The target is UPF0234 protein A7sIIA15_00760 from Actinomycetota, possibly just one domain of it. The site spans a strand near its C-terminus and the neighbouring helices and loops, and the binder is a 123-residue nanobody. Every structure and outcome here is computed by structure prediction, and no binding has been measured.

Target sequence: MAADASFDVTSKIDRMELDNAINQAIREIDTRFDFKNTGSKIELEGEKVLIEADTEERAKAALDVVKDKMIKRGVSLKHLDAGAPQLSGKIYKIAAPLKEGISTENAKKIAKLVRDEGPKSVKTQIQGDELRVTSKSRDDLQATMAMIKDGGWDFAVQFTNFR

Starting nanobody: QVQLQESGGGLVQAGGSLRLSCTASGRTDGILIMGWFRQAPGKEREFVATVNLLIGSTDYADSVKGRFTISRDNAKNTVYLQMNSLKPEDTAVYYCAAGNNTFPGRPSNYDYWGQGTQVTVSS

In silico complex, binder last:
């Protein structure tokens, strides 16, 4: 019997490219005349992008610089969960957590789509922060990957470990 | 255990076209994505285009969108890069790459590489 085919669904950030994007954003606000001497700050702290600025508009503009660099470096904005600017004293702050991995909730959404609308031969299994998709039929696996890719998720997906 | 062989490079005038080919051999049943990178002298290898061999989806660098088209022929284990409206800044060694994931297009995300084919675009 031929071995089953499989692939994994993952949601990973390229950390080197993210670091590059954040560093490019920091350099831009350090040199741009409309940010100079405004106390504007971009920082990557663990799993959050932190932004401070003296006005709400400037905080949003700094966030836009971060987003532009992420796009240019190929880092999906679906990994960035930016909150609204919050005033703390005289400083506006944006906390933008980074989302990585397939949460249990999101894995269940994918599994439900596959169960409800996918080929009967296809099975899914939650494995940590990834979802394994398996079938005896490569055609069914192909149809399932296409269905998952087109699922319109609010989180980033990639496919890996195809075998 | 996968070998990639590029062909189709050469000299062309600006505004011209070339088609690159890359054929995979060996243990290709685990290859999910194939694509192209390029490297000009003194520069880092940069992403050009990829195609998902299973579902056919494609991705392109901004600098080549609308001018380059990647396609596949799975029966021949071959991908193609049709390069139109070539510019002198497209001059580079073009490398075929292959991998087992659709993670974003940085060179370290690819497991297998061809030897490269020179593309030279004269002004």
């Amino acid at each position: 019997m031929a071995a089953d085919a499989s692939f994994d669904v993952t949601s990973k950030i390229d950390r080197m490219e993210l670091d590059n994007a954040i560093n490019q954003a920091i350099r831009e606000i350090d040199t741009r005349f409309d940010f100079k001497n405004t106390g504007s700050k971009i920082e990557l702290e663990g799993e959050k992008v932190l932004i401070e600025a003296d006005t709400e508009e400037r905080a949003k503009a700094a966030l836009d610089v971060v987003k532009d660099k992420m796009i240019k470096r190929g880092v999906s904005l679906k990994h960035l969960d930016a909150g609204a600017p919050q005033l703390s004293g005289k400083i506006y702050k944006i906390a933008a957590p980074l989302k990585e991995g397939i949460s249990t909730e999101n894995a269940k959404k994918i599994a439900k789509l596959v169960r409800d609308e996918g080929p009967k031969s296809v099975k899914t299994q939650i494995q940590g922060d990834e979802l394994r998709v398996t079938s005896k039929s490569r055609d069914d696996l192909q149809a399932t990957m296409a269905m998952i890719k087109d699922g319109g998720w609010d989180f980033a997906v990639q496919f890996t470990n195809f075998r | 255990q996968v070998q990639l062989q590029e062909s189709g490079g050469g000299l062309v005038q600006a505004g011209g076209s070339l088609r690159l080919s890359c054929t995979a051999s060996g243990r290709t049943d685990g290859i999910l994505i194939m694509g192209w990178f390029r490297q000009a002298p003194g520069k880092e290898r940069e992403f050009v285009a990829t195609v998902n061999l299973l579902i056919g989806s494609t991705d392109y660098a901004d600098s080549v969108k609308g001018r380059f088209t990647i396609s596949r022929d799975n029966a021949k284990n071959t991908v193609y890069l049709q390069m139109n409206s070539l510019k002198p800044e497209d001059t580079a060694v073009y490398y075929c790459a292959a991998g087992n994931n659709t993670f974003p297009g940085r060179p370290s995300n690819y497991d297998y590489w061809g030897q490269g084919t020179q593309v030279t675009v004269s002004s």

Numbering is sequential along each chain, not by an antibody scheme, and residues are the nanobody's unless marked as the target's.

All three binding loops take part at the start. Leu32 in CDR1 and Leu54 and Ile55 in CDR2 gather around target Met145. In CDR3, Asn100 and Thr102 form backbone hydrogen bonds with target Asn161 and Phe159, while Arg106 pairs with target Asp14. Each design is made from the running best, initially this nanobody, and compared with it.

## Design 1: positions 30 and 100

Lysine in place of Gly30, with glutamate in place of Asn100, is predicted to diminish binding greatly. Gly30 in CDR1 only grazes target Phe162, whereas Asn100 bonds to the backbone of target Asn161. The variant has no reliable pose, so its contacts are unknown, but losing glycine's flexibility or adding charge beside the paired backbones could be responsible.

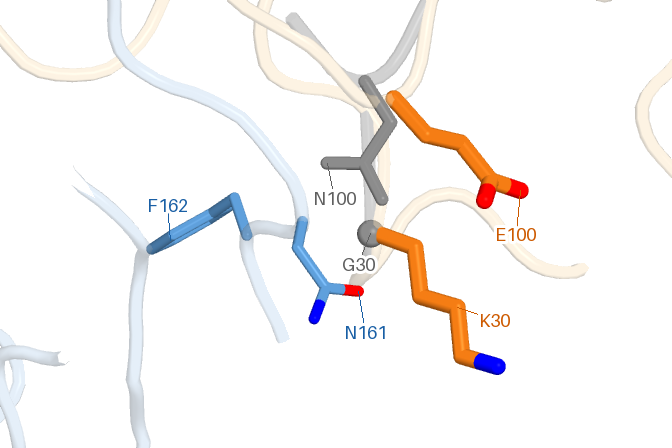
Lys30 and Glu100 on the earlier pose near target Asn161 and Phe162, with old side chains gray, new ones orange and target residues blue. Throughout, dashed lines are the polar contacts of just the one model drawn; the text counts only contacts that most of the models share.

## Design 2: positions 32 and 102

Glutamate in place of both Leu32 and Thr102 is expected to hurt badly. Leu32 rests against target Met145, Phe159 and Phe162, and Thr102 also meets target Phe159. No dependable complex emerges, plausibly because burying carboxylates against these nonpolar residues is costly.

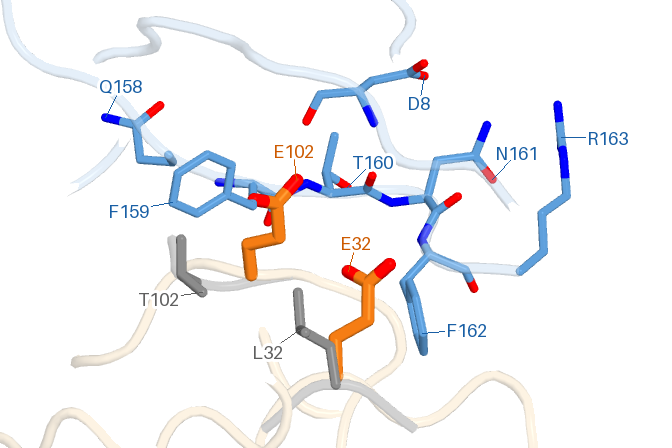
Glu32 and Glu102 on the earlier pose, beside target Phe159 and Phe162.

## Design 3: positions 32 and 101

With asparagine in place of Leu32 and glutamate in place of Asn101, predicted affinity is far lower. Leu32 covers a hydrophobic patch and Asn101 lies against target Thr160. The new arrangement is uncertain, though a polar residue at 32 is again a suspect.

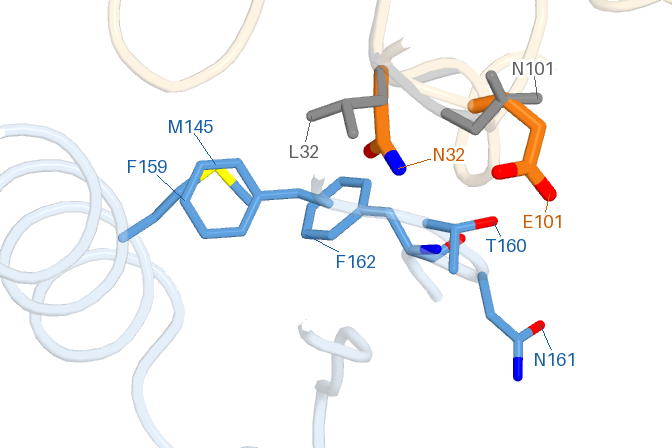
Asn32 and Glu101 on the earlier pose, near target Met145, Thr160 and Phe162.

## Design 4: positions 105 and 106

Tyrosine in place of Gly105 and asparagine in place of Arg106 are expected to enhance affinity. Glycine makes no lasting contact, but the tyrosine reaches from CDR3 to target Glu17, Arg73 and Gly74. Asn106 trades the salt bridge to target Asp14 for a hydrogen bond, stays against target Glu17 and leaves target Met16. The added aromatic surface may outweigh the lost charge pair, although neither change is tested alone. Both enter the running best.

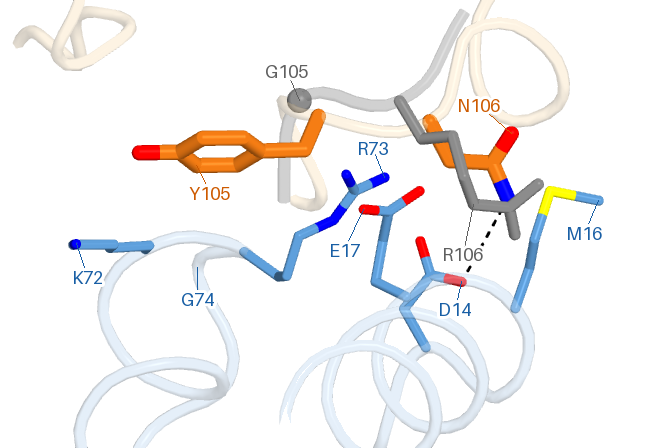
Tyr105 and Asn106 with target Asp14, Glu17, Arg73 and Gly74.

## Design 5: positions 31 and 102

Valine in place of Ile31, together with serine in place of Thr102, is predicted to boost binding greatly. Residue 31 still skims target Phe162, and serine keeps threonine's packing and hydrogen bonds with target Phe159. Elsewhere, Asn100 gains a backbone bond to target Phe162, and Leu32 leaves target Phe159. Shedding a methyl group may let CDR3 settle along the strand, but the contacts only partly explain so large a gain. Both changes are carried forward.

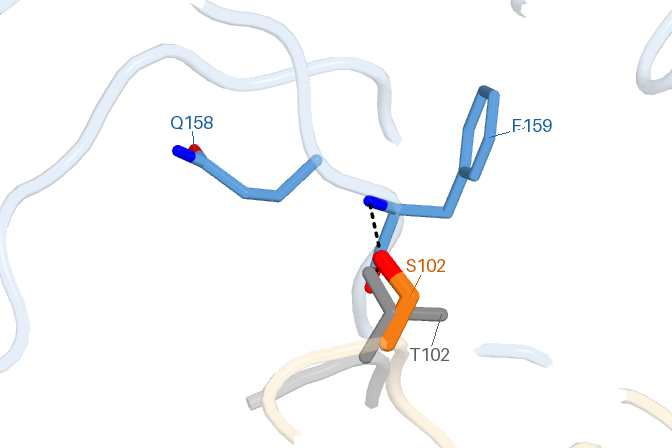
Serine in place of Thr102, beside target Gln158 and Phe159.

## Design 6: positions 106 and 109

Arginine in place of Asn106 and aspartate in place of Asn109 are expected to reduce affinity sharply. Both CDR3 asparagines hydrogen-bond to target Asp14, and the variant cannot be placed with confidence. Arginine occupies 106 in the starting complex, so repulsion between Asp109 and target Asp14 seems the likelier cause.

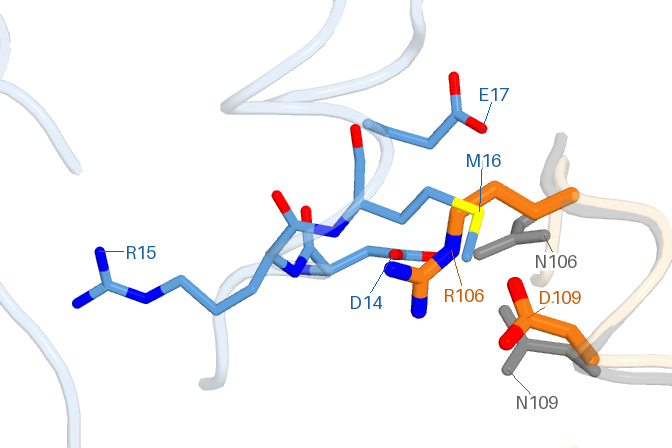
Arg106 and Asp109 on the earlier pose, near target Asp14 and Glu17.

## Design 7: positions 33 and 100

Leucine in place of Ile33, plus aspartate in place of Asn100, gives much lower predicted affinity. Neither residue at 33 steadily touches the target. Asp100 loses the backbone bonds to target Asn161 and Phe162, and Asn106 stops packing against target Asp14. Aspartate is nearly asparagine's shape, which suggests that side-chain charge can upset even a contact made by the backbone.

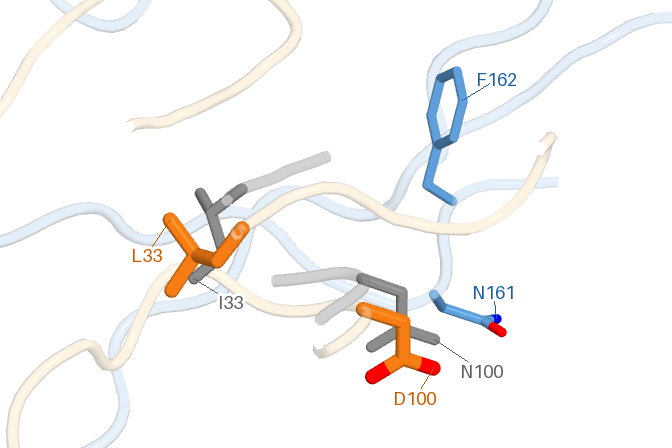
Asp100 and Leu33, with target Asn161 and Phe162.

## Design 8: positions 52 and 105

Glycine in place of Asn52 and isoleucine in place of Tyr105 are expected to hurt severely. Asn52 in CDR2 only brushes target Met145, while Tyr105 lies on target Arg73 and Gly74. No trustworthy pose results. Glycine may loosen the loop, or isoleucine may substitute poorly for a flat ring.

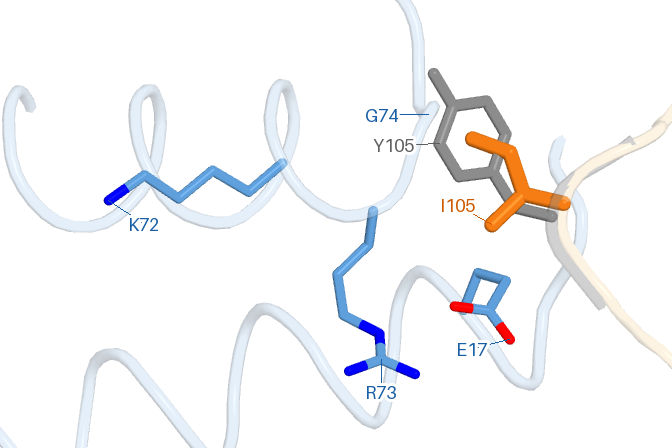
Ile105 on the earlier pose, near target Glu17, Arg73 and Gly74.

## Design 9: positions 29 and 57

With glutamate in place of Asp29 and threonine in place of Ser57, predicted affinity is about the same. Residue 29 keeps its backbone hydrogen bond to target Arg138, which need not depend on side-chain length, and Thr57 eases away from target Lys149. Framework Asp62 meets target Lys72 and Tyr105 regains target Glu17, but Ile55 leaves target Gln142. These shifts may cancel out, and neither change is kept.

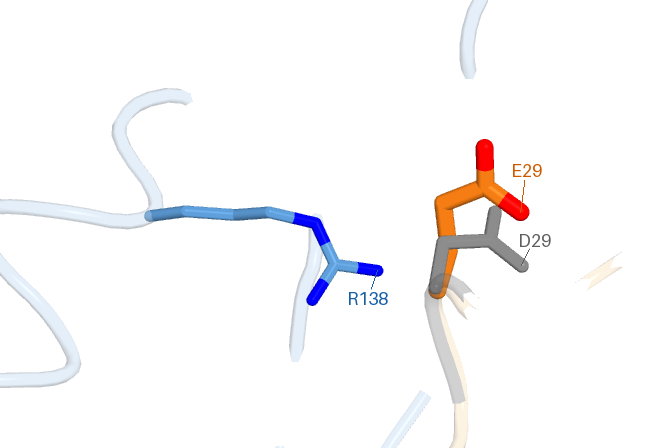
Glutamate in place of Asp29, beside target Arg138.

## Design 10: positions 32 and 100

Valine in place of Leu32 and arginine in place of Asn100 are predicted to diminish binding steeply. The pose becomes uncertain. Valine may be too short to cover target Met145 and Phe162 as leucine does, and arginine may disturb the backbone pairing at 100.

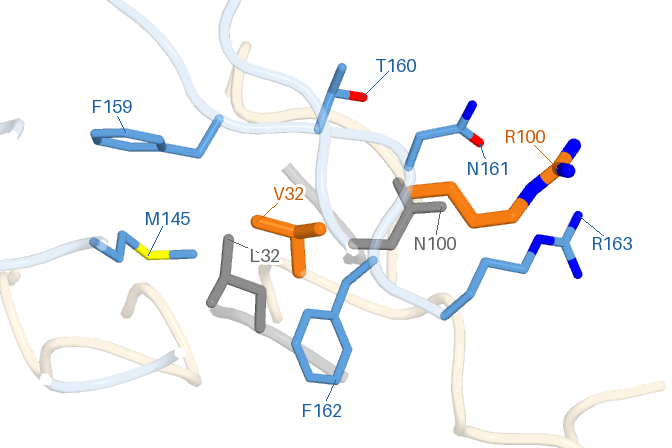
Val32 and Arg100 with target Met145, Asn161 and Phe162.

## Design 11: positions 100 and 105

Methionine in place of Asn100, with asparagine in place of Tyr105, is expected to reduce affinity greatly. The original residues hold CDR3 at two separate points, target Asn161 and Phe162 on one side and target Arg73 and Gly74 on the other. Weakening either could explain why no credible complex appears.

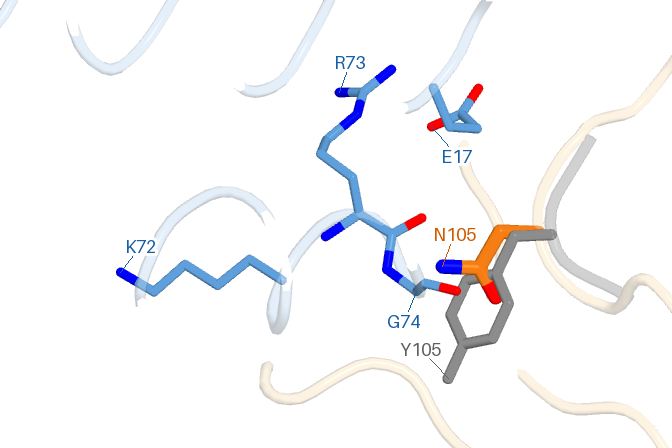
Asparagine in place of Tyr105, near target Glu17, Arg73 and Gly74.

## Design 12: positions 57 and 103

Phenylalanine in place of Ser57 and tyrosine in place of Phe103 leave predicted affinity far lower. Ser57 touches target Lys149, and Phe103 nestles among target Thr10, Lys12, Gln158 and Thr160. Without a reliable new pose, crowding by the added ring or the added hydroxyl is only a guess.

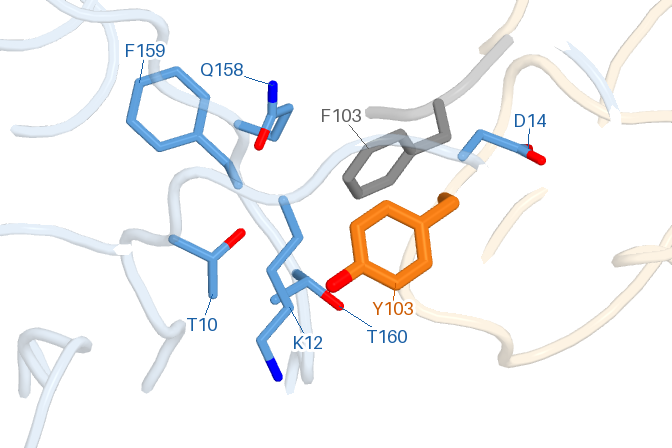
Tyr103 with target Thr10, Lys12, Gln158 and Thr160.

## Design 13: positions 102 and 103

Tryptophan in place of Ser102 and leucine in place of Phe103 are expected to hurt a great deal. Serine sits close enough to bond to the backbone of target Phe159, probably leaving little room for an indole, and leucine removes the ring lying across the neighbouring target residues. The variant finds no convincing placement.

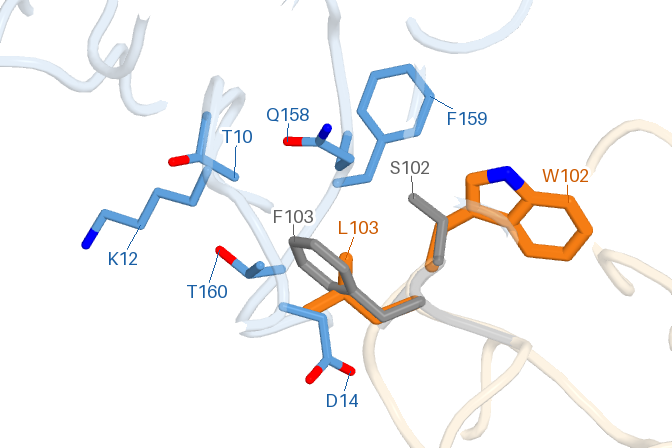
Trp102 and Leu103 on the earlier pose, near target Lys12, Gln158 and Phe159.

## Design 14: positions 32 and 105

Proline in place of Leu32 and glutamate in place of Tyr105 are predicted to diminish binding heavily. Pro32 keeps target Phe162 but loses target Met145, and Glu105 holds none of tyrosine's contacts. The nanobody shifts, bringing Ile33 and Asn52 onto target Phe162 and Leu54 onto target Arg138. These gains apparently cannot repay the losses, which include hydrogen bonds from Asp29 to target Arg138 and from Leu54 to target Gln142.

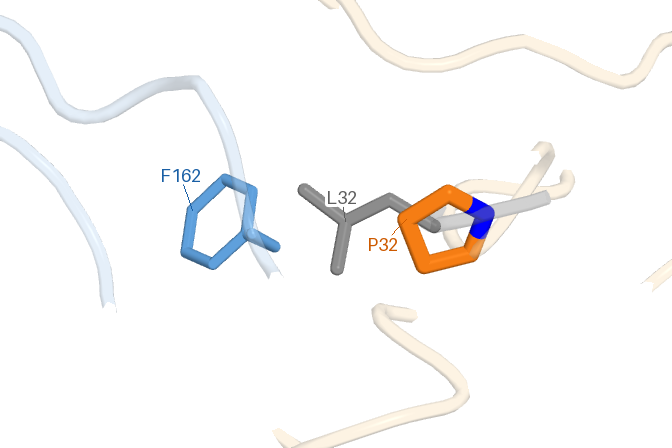
Pro32 beside target Phe162, with the old binder laid onto the new pose.

## Design 15: positions 31 and 33

Isoleucine in place of Val31 and leucine in place of Ile33 leave predicted affinity essentially unchanged. Neither CDR1 position engages the target much before or after, though Tyr105 picks up target Glu17. Neither change is kept, but their neutrality points to Ser102 as the likely source of the gain in design 5, and to Asp100 for the loss in design 7.

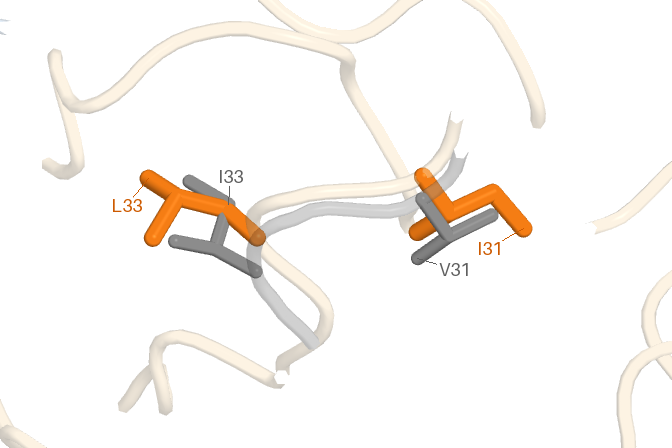
Ile31 and Leu33, with no target residue close enough to draw.

## Design 16: positions 32 and 100

Valine in place of Leu32, now with tyrosine in place of Asn100, is expected to reduce affinity drastically. No pose is dependable. As in design 10, poorer packing at target Met145 and Phe162 cannot be separated from disruption of the paired backbones by a bulky residue.

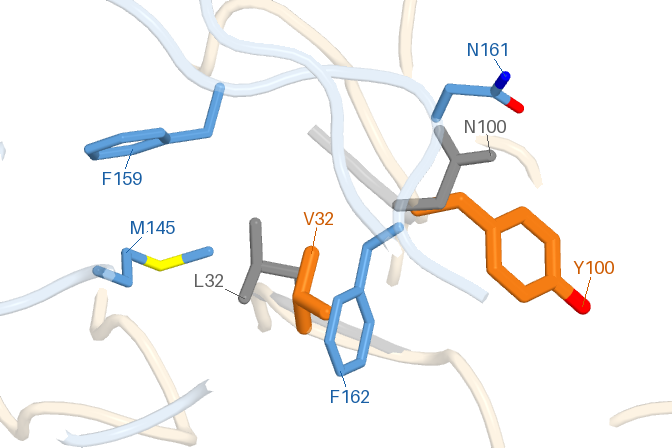
Val32 and Tyr100 on the earlier pose, near target Met145, Asn161 and Phe162.

## Design 17: positions 52 and 55

With aspartate in place of Asn52 and tyrosine in place of Ile55, predicted affinity is much lower. Ile55 fits against a target helix at Gln142, Met145, Ala146 and Lys149. The variant's placement is unresolved, but tyrosine may be too large there, or aspartate may bring charge too near target Met145.

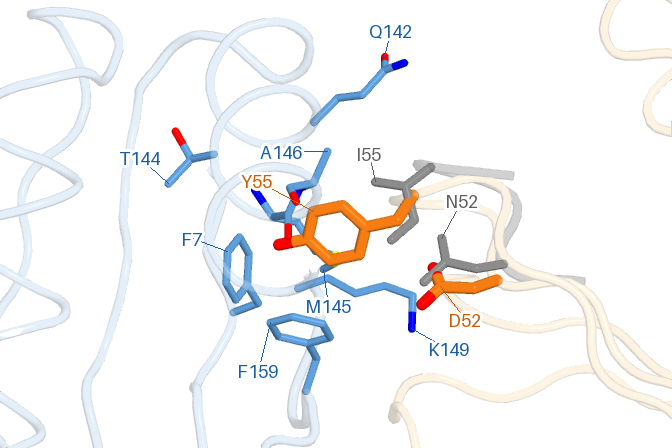
Asp52 and Tyr55 on the earlier pose, near target Gln142, Met145 and Lys149.

## Design 18: positions 54 and 104

Phenylalanine in place of Leu54 and tyrosine in place of Pro104 are expected to help. Phe54 retains leucine's packing with target Gln142, Met145 and Phe162 and its backbone hydrogen bond, and also reaches target Arg138 and Leu141. Tyr104 grazes target Gly74, where proline has no steady contact. Tyr105 exchanges target Gly74 for target Glu17, and Ile55 leaves target Gln142. Fuller packing by Phe54 is a plausible explanation, though the changes are not tested separately. Both are kept.

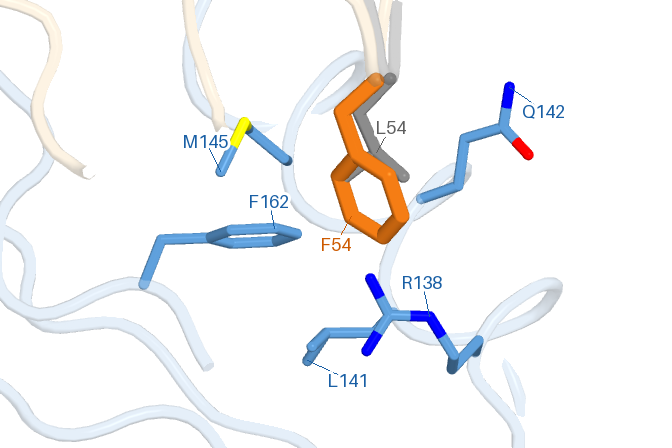
Phe54 with target Arg138, Leu141, Gln142, Met145 and Phe162.

## What this target favors

Design 18 is the best overall, with predicted affinity far higher than at the start. It carries Val31, Phe54, Ser102, Tyr104, Tyr105 and Asn106.

Final sequence: QVQLQESGGGLVQAGGSLRLSCTASGRTDGVLIMGWFRQAPGKEREFVATVNLFIGSTDYADSVKGRFTISRDNAKNTVYLQMNSLKPEDTAVYYCAAGNNSFYYNPSNYDYWGQGTQVTVSS

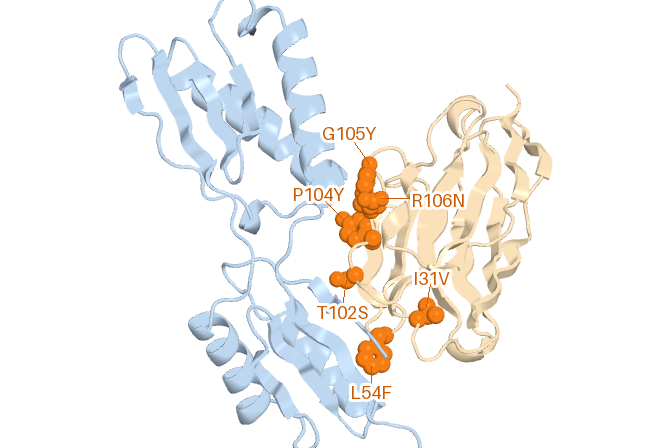
The final complex, with the target pale blue, the nanobody pale orange and side chains that differ from the start as orange spheres.

The predictions favor hydrophobic cover around target Met145 and Phe162, supplied by leucine at 32, phenylalanine at 54 and isoleucine at 55. Along target Phe159 to Phe162, they favor backbone pairing, with neutral asparagine at 100, small serine at 102 and phenylalanine alongside at 103. Further along CDR3, they prefer tyrosine at 105 against target Glu17 and Arg73, and neutral hydrogen-bond donors at 106 and 109 facing target Asp14.

Conservative changes at 29, 31, 33 and 57 appear tolerated. Because changes come in pairs, individual blame is tentative, but the predictions disfavor polar or shorter residues at 32, charged or bulky ones at 100 and 102, large rings at 55 and 57, replacing Asn52, Phe103 or Tyr105, and negative charge next to target Asp14.